The target is the carrier domain of nonribosomal peptide synthetase 4 from Gibberella zeae.

Target sequence: RDKDQVYNKLSALWKQHLDVATTDLTYDGSFFEYGGDSIIAMAMVGDARDRDLPLTVADIFKNPSFGTLLNCLRDKS

Starting nanobody sequence: QVQLVESGGGMVQPGGSLRLSCAASGFTSDDNYDSWVRRAPGKGPEWVSYIDSDGDFIIYADSVKGRFTISRDNAKNTLYLQMNSLKPEDTALYYCARLDLGRYRSRLYWGQGTQVTVSS

Computed backbone of the complex, before any changes:
């Protein structure tokens, strides 16, 4: 399903680019608390585009928790 | 063939100002997102500021907020960083970084850096 695909893609991107284990990723988990910054956000957006996920750097900074970002991306689909 | 070239660095006294430029060339996509990043002596990279492709979303690190201004001129394909009220802590090698959202693959590019030294 598209909802499951968005979750799987976003969680994979967070694991790839942030210091996050699957068991530690919570809905309230913050991009910045996991060590994110604008450099990491730019790299993540590039990889997201290659995976057909319409993520922008602005989305990340406006929705820094995993849950709010996930909902943001689901609303775009 | 793509290239990012920073300029405008130098030595300046505390309280002074510098304007950095980053000239981009060879990019075939107009979908580019840019940052300034600095590396102080003996430290890892620290992001400074970010600007999106149309300039509508801009962010700053807390340490430079209110003193630095990022801007871009898309007609000249040039990124700027106006640095005011400079402090010794701002001494670093300053790089521009560009995320280019290409047709087939997105890529993050870096310049070689320009040195900013703030000291009495």
């Amino acid at each position: 399903r598209d909802k499951d695909q968005v979750y799987n893609k976003l969680s994979a991107l967070w694991k790839q680019h942030l210091d996050v284990a699957t068991t530690d990723l919570t809905y309230d988990g913050s991009f910045f608390e996991y060590g994110g910054d604008s450099i990491i956000a730019m790299a993540m957006v590039g990889d997201a585009r290659d995976r057909d996920l319409p993520l922008t750097v602005a989305d990340i900074f406006k929705n820094p928790s995993f849950g709010t970002l996930l909902n943001c991306l689901r609303d775009k689909s | 063939q793509v290239q990012l070239v920073e300029s405008g660095g130098g030595m300046v006294q505390p309280g002074g100002s510098l304007r950095l430029s980053c000239a981009a060339s060879g990019f075939t996509s107009d979908d580019n997102y840019d940052s300034w990043v600095r590396r102080a002596p003996g430290k890892g990279p620290e992001w400074v500021s970010y600007i999106d492709s149309d300039g509508d979303f801009i962010i700053y690190a807390d340490s430079v907020k209110g003193r630095f201004t990022i801007s871009r001129d898309n007609a000249k394909n040039t990124l700027y960083l106006q640095m005011n009220s400079l402090k010794p802590e701002d001494t670093a090698l300053y790089y521009c970084a560009r995320l280019d959202l290409g047709r087939y693959r997105s890529r993050l590019y870096w310049g070689q850096g320009t040195q900013v030294t703030v000291s009495s």

Every structure described here and every effect on binding comes from computation, and none has been measured.

Problem: With the starting nanobody as the reference, what does Y33→A in CDR1 do?

Solution: Predicted affinity stays about level. The tyrosine only grazes target M42 and V45, and alanine still brushes M42, so the ring seems to contribute little here. The reference keeps Y33.

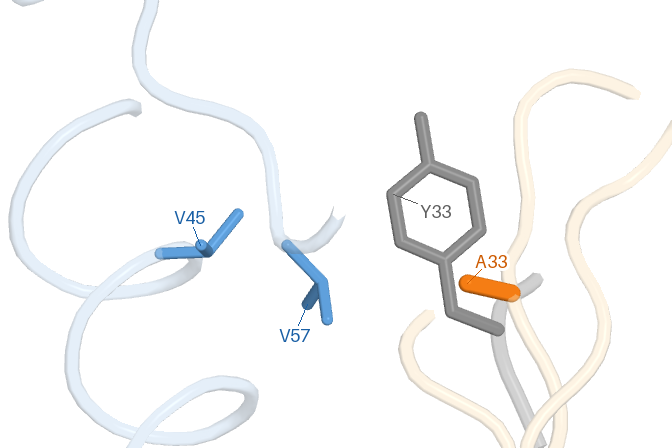
Y33→A is shown near target V45 and V57, with the old side chain in gray, the new one in orange and target residues in blue. Here and below, any dashes link polar atoms that lie close in one sampled model; a bond that most other predictions lack is treated as absent in the text.

Problem: How does L101→F in CDR3 compare with the reference?

Solution: The modelled interaction gets stronger, and this mutant becomes the reference. Leucine rests against target R49, while phenylalanine reaches both R49 and V45. Binder Y33 also settles against target V45 and V57. The broader ring probably covers more of the nonpolar surface formed by the valine and the arginine's carbon chain.

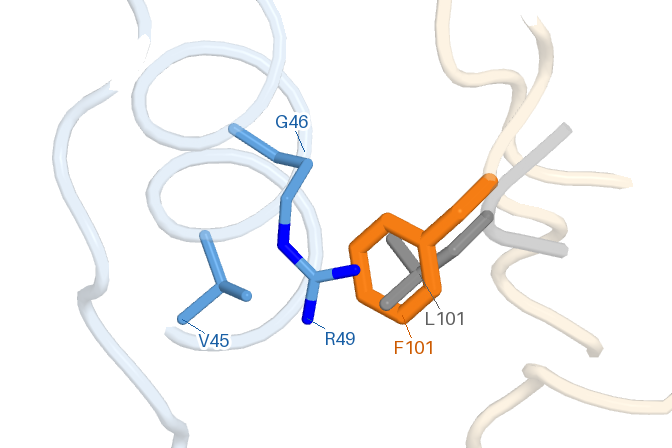
L101→F is shown with target V45, G46 and R49.

Problem: What follows from Y50→W in CDR2?

Solution: Predicted affinity falls steeply, so Y50 stays. The tyrosine lies against target M42 and V57, but the tryptophan mutant cannot be placed reliably on the target. Its double ring may be too bulky for that space.

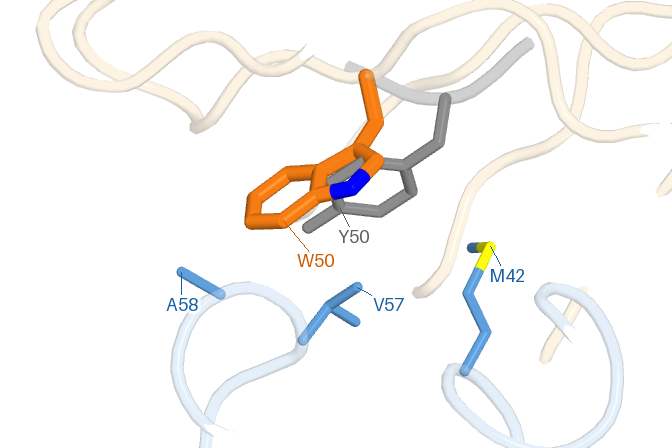
Y50→W appears beside target M42, V57 and A58.

Problem: How does the nanobody respond to S35→E in CDR1?

Solution: The modelled interaction gets weaker, and the mutation is dropped. Serine touches target M42; glutamate keeps that contact and also meets target S38, forming a hydrogen bond. However, binder Y33 loses its contact with target V45, as does binder W110 with target I39. The cost of partly burying a negative charge may outweigh the new bond.

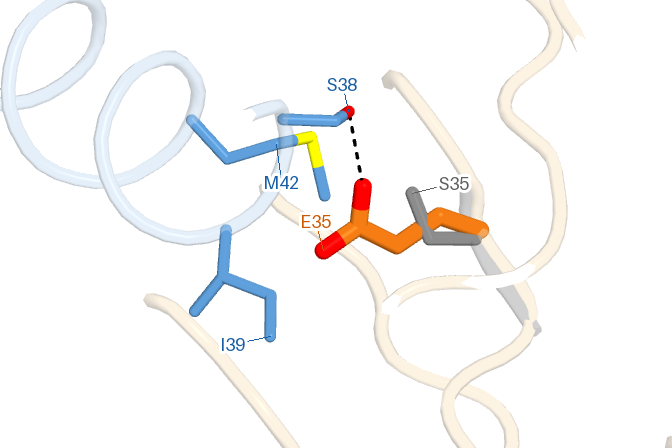
S35→E is drawn with target S38, I39 and M42.

Problem: What is the effect of D34→W + Y50→F + F101→E, one mutation in each CDR?

Solution: Predicted affinity falls sharply, and none is kept. In the reference, binder D34 skims target M42, binder Y50 meets target M42 and V57, and binder F101 covers target V45 and R49. The mutant yields no dependable model of the complex. Losing the ring at 101 is a plausible cause, but the three effects cannot be separated.

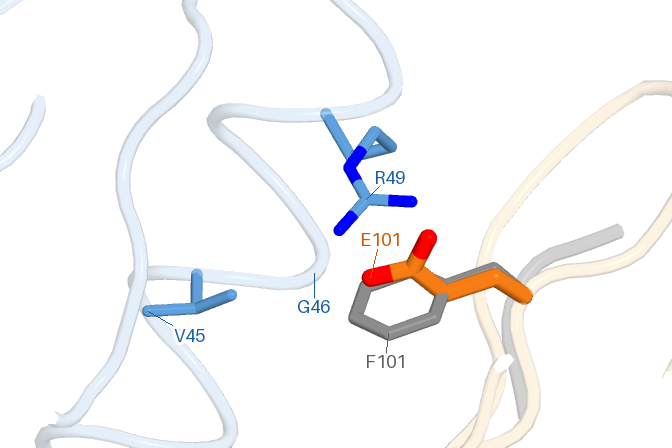
F101→E is laid onto the earlier design's pose, near target V45, G46 and R49.

Problem: Does R105→K in CDR3 change the prediction?

Solution: The modelled interaction is essentially unchanged. Arginine and lysine are both positive, and each makes only glancing contact with target D50, which may be why the exchange matters little. R105 remains.

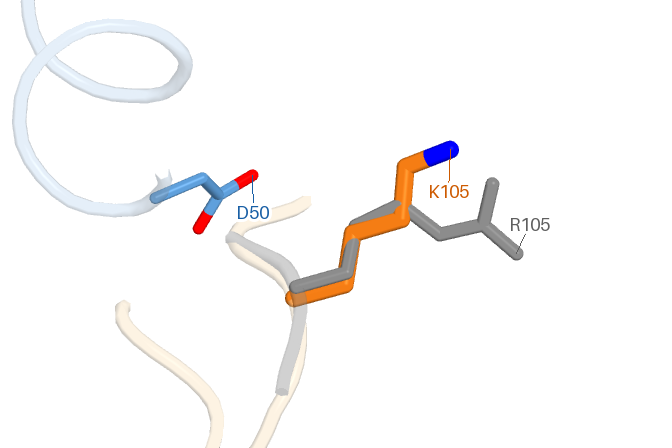
R105→K is shown next to target D50.

Problem: How does D34→M + F101→N + L108→F, spanning CDR1 and CDR3, fare?

Solution: Predicted affinity falls, and the reference stands. Binder position 34 stays marginal to target M42, while F108 presses on target M42 and A43 where leucine hardly made contact. Binder N101 keeps target R49 but gives up V45. Also lost are binder W47's contact with target I39 and binder S106's hydrogen bond to target D50. Together, these losses appear to exceed the gain at 108.

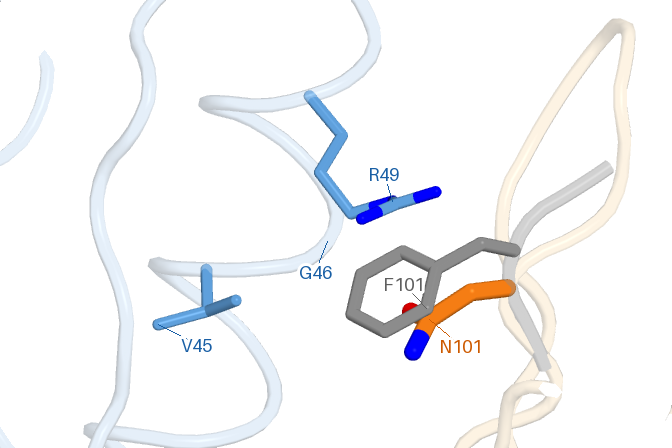
F101→N appears with target V45, G46 and R49.

Problem: What happens with S35→Q + Y50→F, in CDR1 and CDR2?

Solution: Predicted affinity rises, and both mutations enter the reference. Binder Q35 retains serine's contact with target M42, reaches I39 and hydrogen-bonds to S38. Binder F50 meets target M42 and V57 as tyrosine did, and binder F57 gains contact with target V57. Binder Y33 and W110 lose their hold on target V45 and I39, respectively, as they did with S35→E. Glutamine may offer glutamate's hydrogen bond without its charge, though F50 could share the credit.

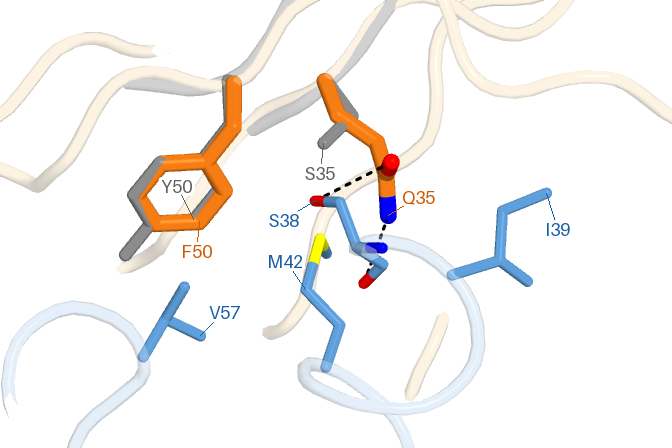
S35→Q + Y50→F is drawn with target S38, I39, M42 and V57.

Problem: Where does Q35→S + F50→Y + F101→Y, across all three CDRs, rank?

Solution: The modelled interaction gets much weaker, and the mutant is set aside. Binder S35 lacks the hydrogen bond to target S38 and only grazes I39 and M42. Binder Y50 keeps the same partners, and Y101 adds target G46 to V45 and R49. Target I39 regains binder W110 but loses W47, and target V57 loses binder Y33 and F57. Undoing the previous pair probably explains part of the fall, leaving the role of Y101 uncertain.

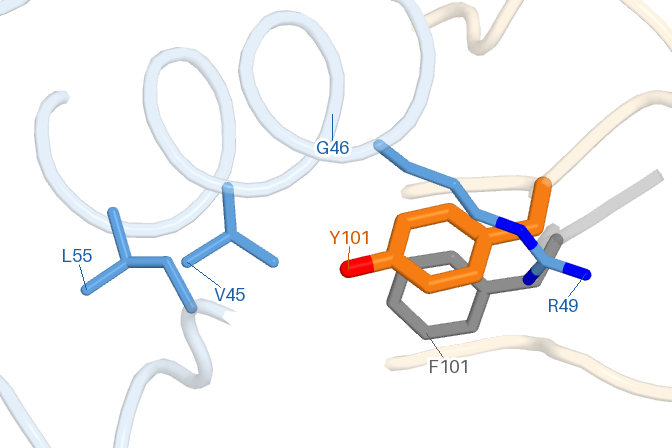
F101→Y is shown among target V45, G46, R49 and L55.

Problem: What does L99→V in CDR3 do?

Solution: Predicted affinity falls a long way, so L99 is retained. Leucine sits against M42, V45 and G46 on a target helix, whereas the valine mutant has no trustworthy bound position. Glycine leaves a hollow on a helix surface, and the shorter valine may be unable to fill it.

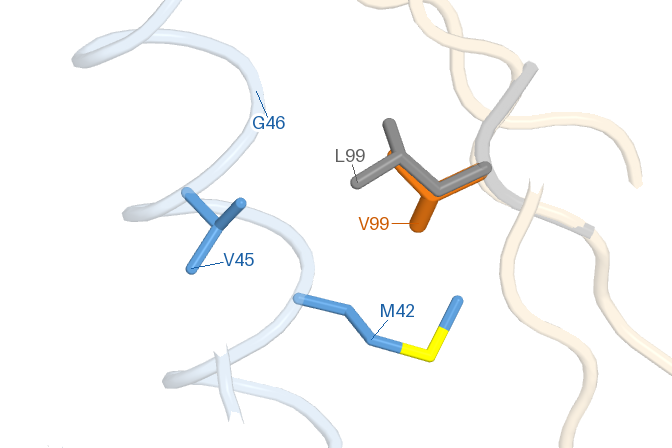
L99→V is laid onto the earlier design's pose, beside target M42, V45 and G46.

Problem: How does I59→R + A97→T + R98→K, in CDR2 and CDR3, compare?

Solution: The modelled interaction gets stronger, and all three are carried forward. Their own contacts do not explain why: binder position 59 still leans on target F61, and positions 97 and 98 still only skim target M42. Binder Q35, however, now fits closely against target S38 and hydrogen-bonds to the backbone of I39, suggesting an indirect effect.

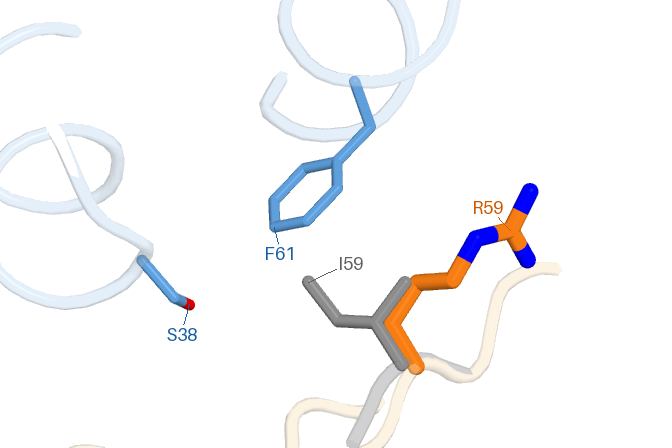
I59→R appears with target S38 and F61.

Problem: What comes of D31→E + Y33→V + F101→K, in CDR1 and CDR3?

Solution: Predicted affinity falls heavily, leaving the reference as it is. Beforehand, binder D31 lightly touches target R49, binder Y33 rests on target V57, and binder F101 covers target V45 and R49. Afterward, no convincing complex emerges. Lysine at 101 would put a positive charge near R49 in place of a ring, although the other mutations may also contribute.

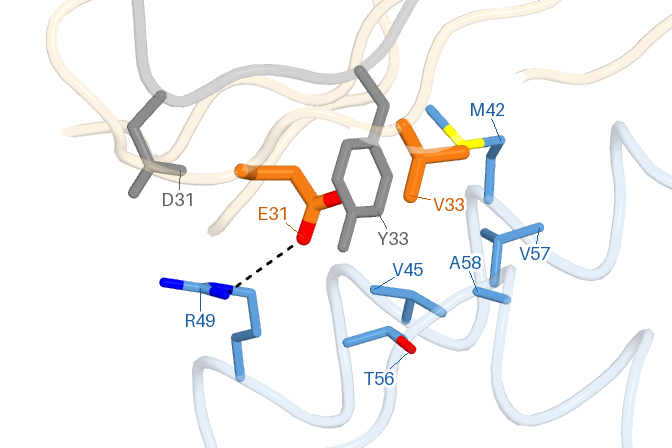
D31→E + Y33→V is shown with target M42, V45, R49, T56, V57 and A58.

Problem: How does Q35→D in CDR1 affect the prediction?

Solution: The modelled interaction gets far weaker, and Q35 stays. Glutamine contacts target S38, I39 and M42, with hydrogen bonds to S38 and the I39 backbone; the aspartate mutant's placement is uncertain. Aspartate is shorter and charged, so it probably cannot reproduce those bonds and is costly to bury.

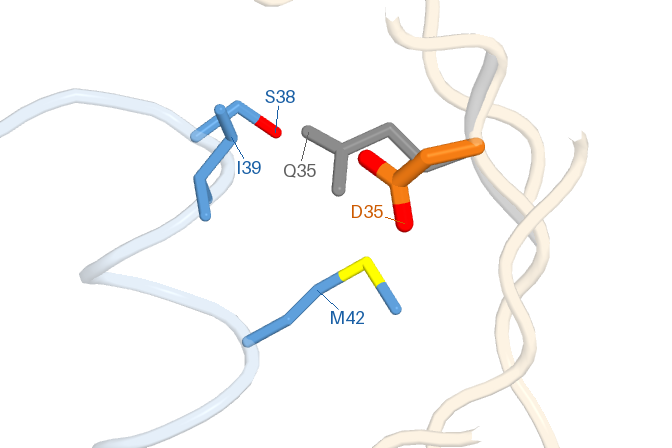
Q35→D is laid onto the earlier design's pose, with target S38, I39 and M42.

Problem: What about Y33→D, also in CDR1?

Solution: Predicted affinity holds roughly steady. Tyrosine lies against target V57, while aspartate only brushes M42 and V57. As with alanine earlier, the ring's contact seems dispensable. The reference keeps Y33.

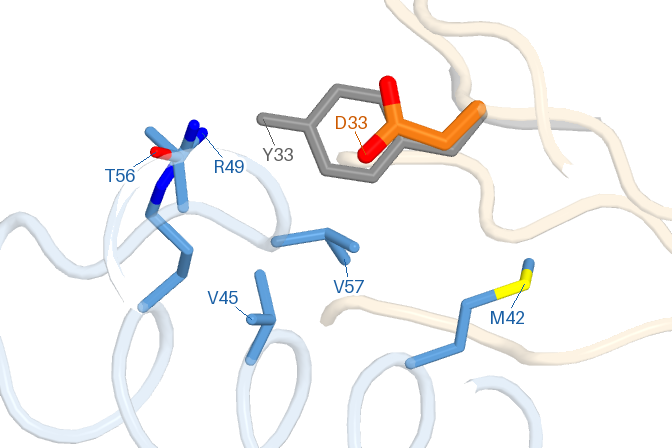
Y33→D is drawn near target M42, V45, R49, T56 and V57.

Problem: What does Q35→S do on its own?

Solution: Predicted affinity falls markedly, and the mutation is discarded. Serine loses glutamine's hydrogen bonds and close fit with target S38 and I39, retaining just a faint touch on M42. Being polar and neutral is apparently not enough at this CDR1 position: the side chain also needs reach.

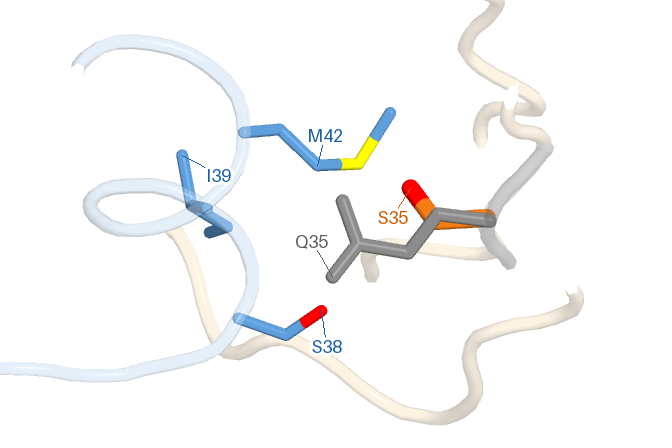
Q35→S appears beside target S38, I39 and M42.

Problem: How does R59→I in CDR2 fare?

Solution: The modelled interaction gets stronger, making this mutant the reference. Both side chains rest on target F61, but nonpolar isoleucine may suit that ring better in this setting. This suggests that the earlier triple mutant owed its gain to A97→T, R98→K or both, and these remain in place.

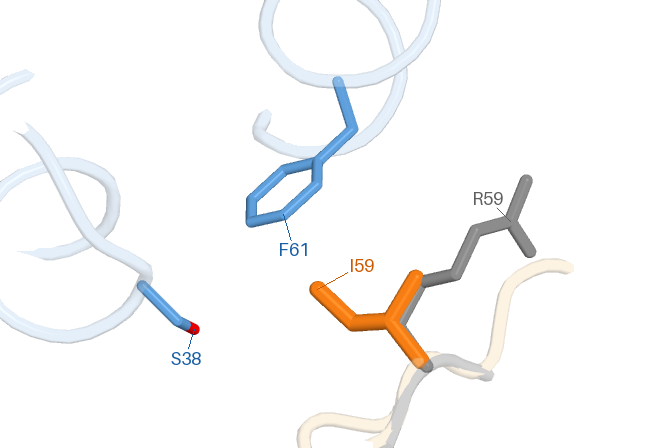
R59→I is shown with target S38 and F61.

Problem: What results from Q35→V + T97→W + L99→V, in CDR1 and CDR3?

Solution: The modelled interaction gets much weaker, and none is adopted. No reliable bound structure is obtained. Valine at binder position 35 cannot make glutamine's hydrogen bond to target S38, and L99→V, facing target M42, V45 and G46, was already unfavorable alone. Tryptophan adds bulk where threonine scarcely met target M42, but its own effect is unknown.

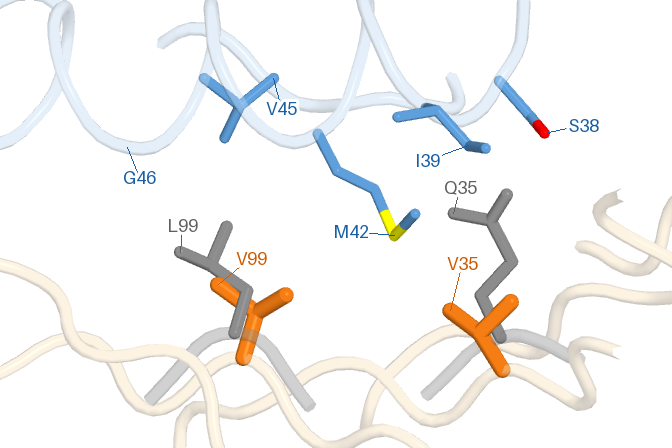
Q35→V + L99→V is drawn with target S38, I39, M42, V45 and G46.

Problem: Where does Y33→H + R105→K, in CDR1 and CDR3, stand against the reference?

Solution: Predicted affinity falls sharply, so both are left out. Binder H33 rests on target V57 as tyrosine did, and binder K105, like arginine, hardly reaches target D50. The contacts do not explain the loss, and R105→K alone made little difference in an earlier reference.

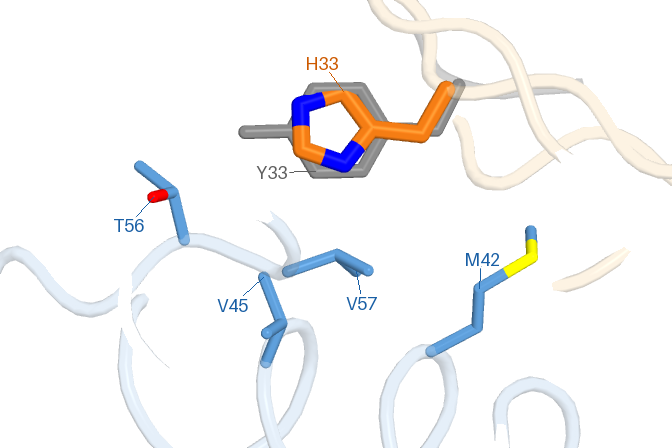
Y33→H appears with target M42, V45, T56 and V57.

Problem: What is the effect of F101→L + R105→E in CDR3?

Solution: The modelled interaction gets far weaker, and the reference is unchanged. Leucine keeps target R49 but loses V45, reversing the earlier gain at binder position 101. Glutamate, like arginine, only grazes target D50, yet it brings a like charge near that aspartate. Lost packing and repulsion could both contribute.

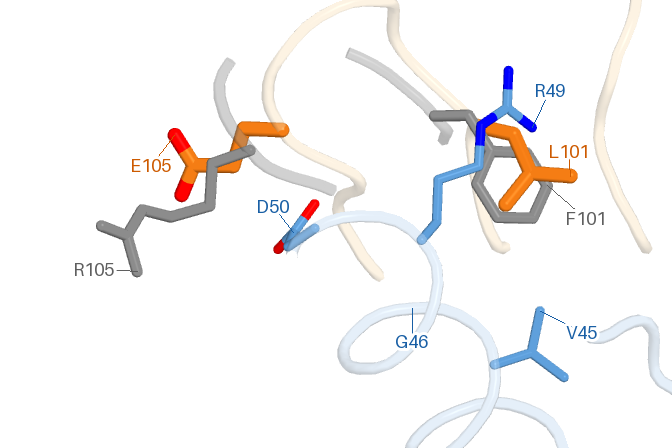
F101→L + R105→E is shown with target V45, G46, R49 and D50.

The best design of the series carries S35→Q + Y50→F + A97→T + R98→K + L101→F. Its predicted affinity is far above that of the start, and its interface is modelled with confidence.

Final sequence: QVQLVESGGGMVQPGGSLRLSCAASGFTSDDNYDQWVRRAPGKGPEWVSFIDSDGDFIIYADSVKGRFTISRDNAKNTLYLQMNSLKPEDTALYYCTKLDFGRYRSRLYWGQGTQVTVSS

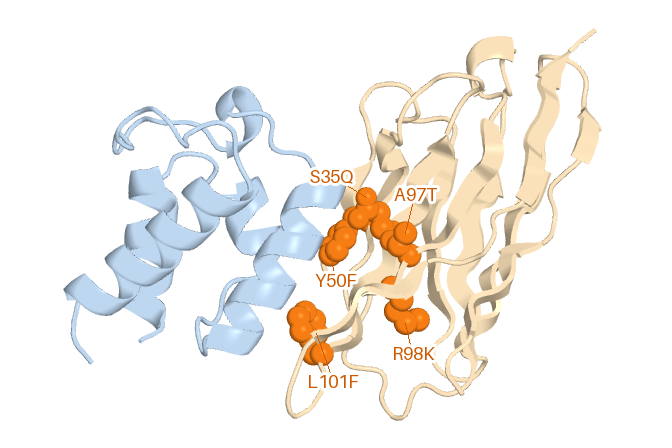
The whole final complex is shown with the target in pale blue, the binder in pale orange and the side chains that differ from the start as orange spheres.

The predictions favor a binder that covers this mostly helical site with nonpolar side chains. In the framework, binder V37 meets target I39, and binder W47 spans target D37, S38, I39 and F61. In CDR2, binder F50 lies on target M42 and V57, binder F57 covers target V57, A58, F61 and K62, and position 59 favors isoleucine over arginine against target F61. In CDR3, the preferences are leucine at 99, against target M42, V45 and G46, and phenylalanine at 101, across target V45 and R49.

Hydrogen bonds complete the fit. Binder position 35 favors a long, neutral, polar side chain, with glutamine reaching target S38, while binder S106 bonds to target D50. Binder T97 and K98 are favored as a pair, probably indirectly. Binder positions 33 and 105 tolerate the single mutations tried, though not the combinations.

The predictions argue against short or acidic side chains at binder position 35, tryptophan at 50 and valine at 99. They also disfavor leucine at 101 and, on the less certain evidence of combined mutations, polar or charged residues there.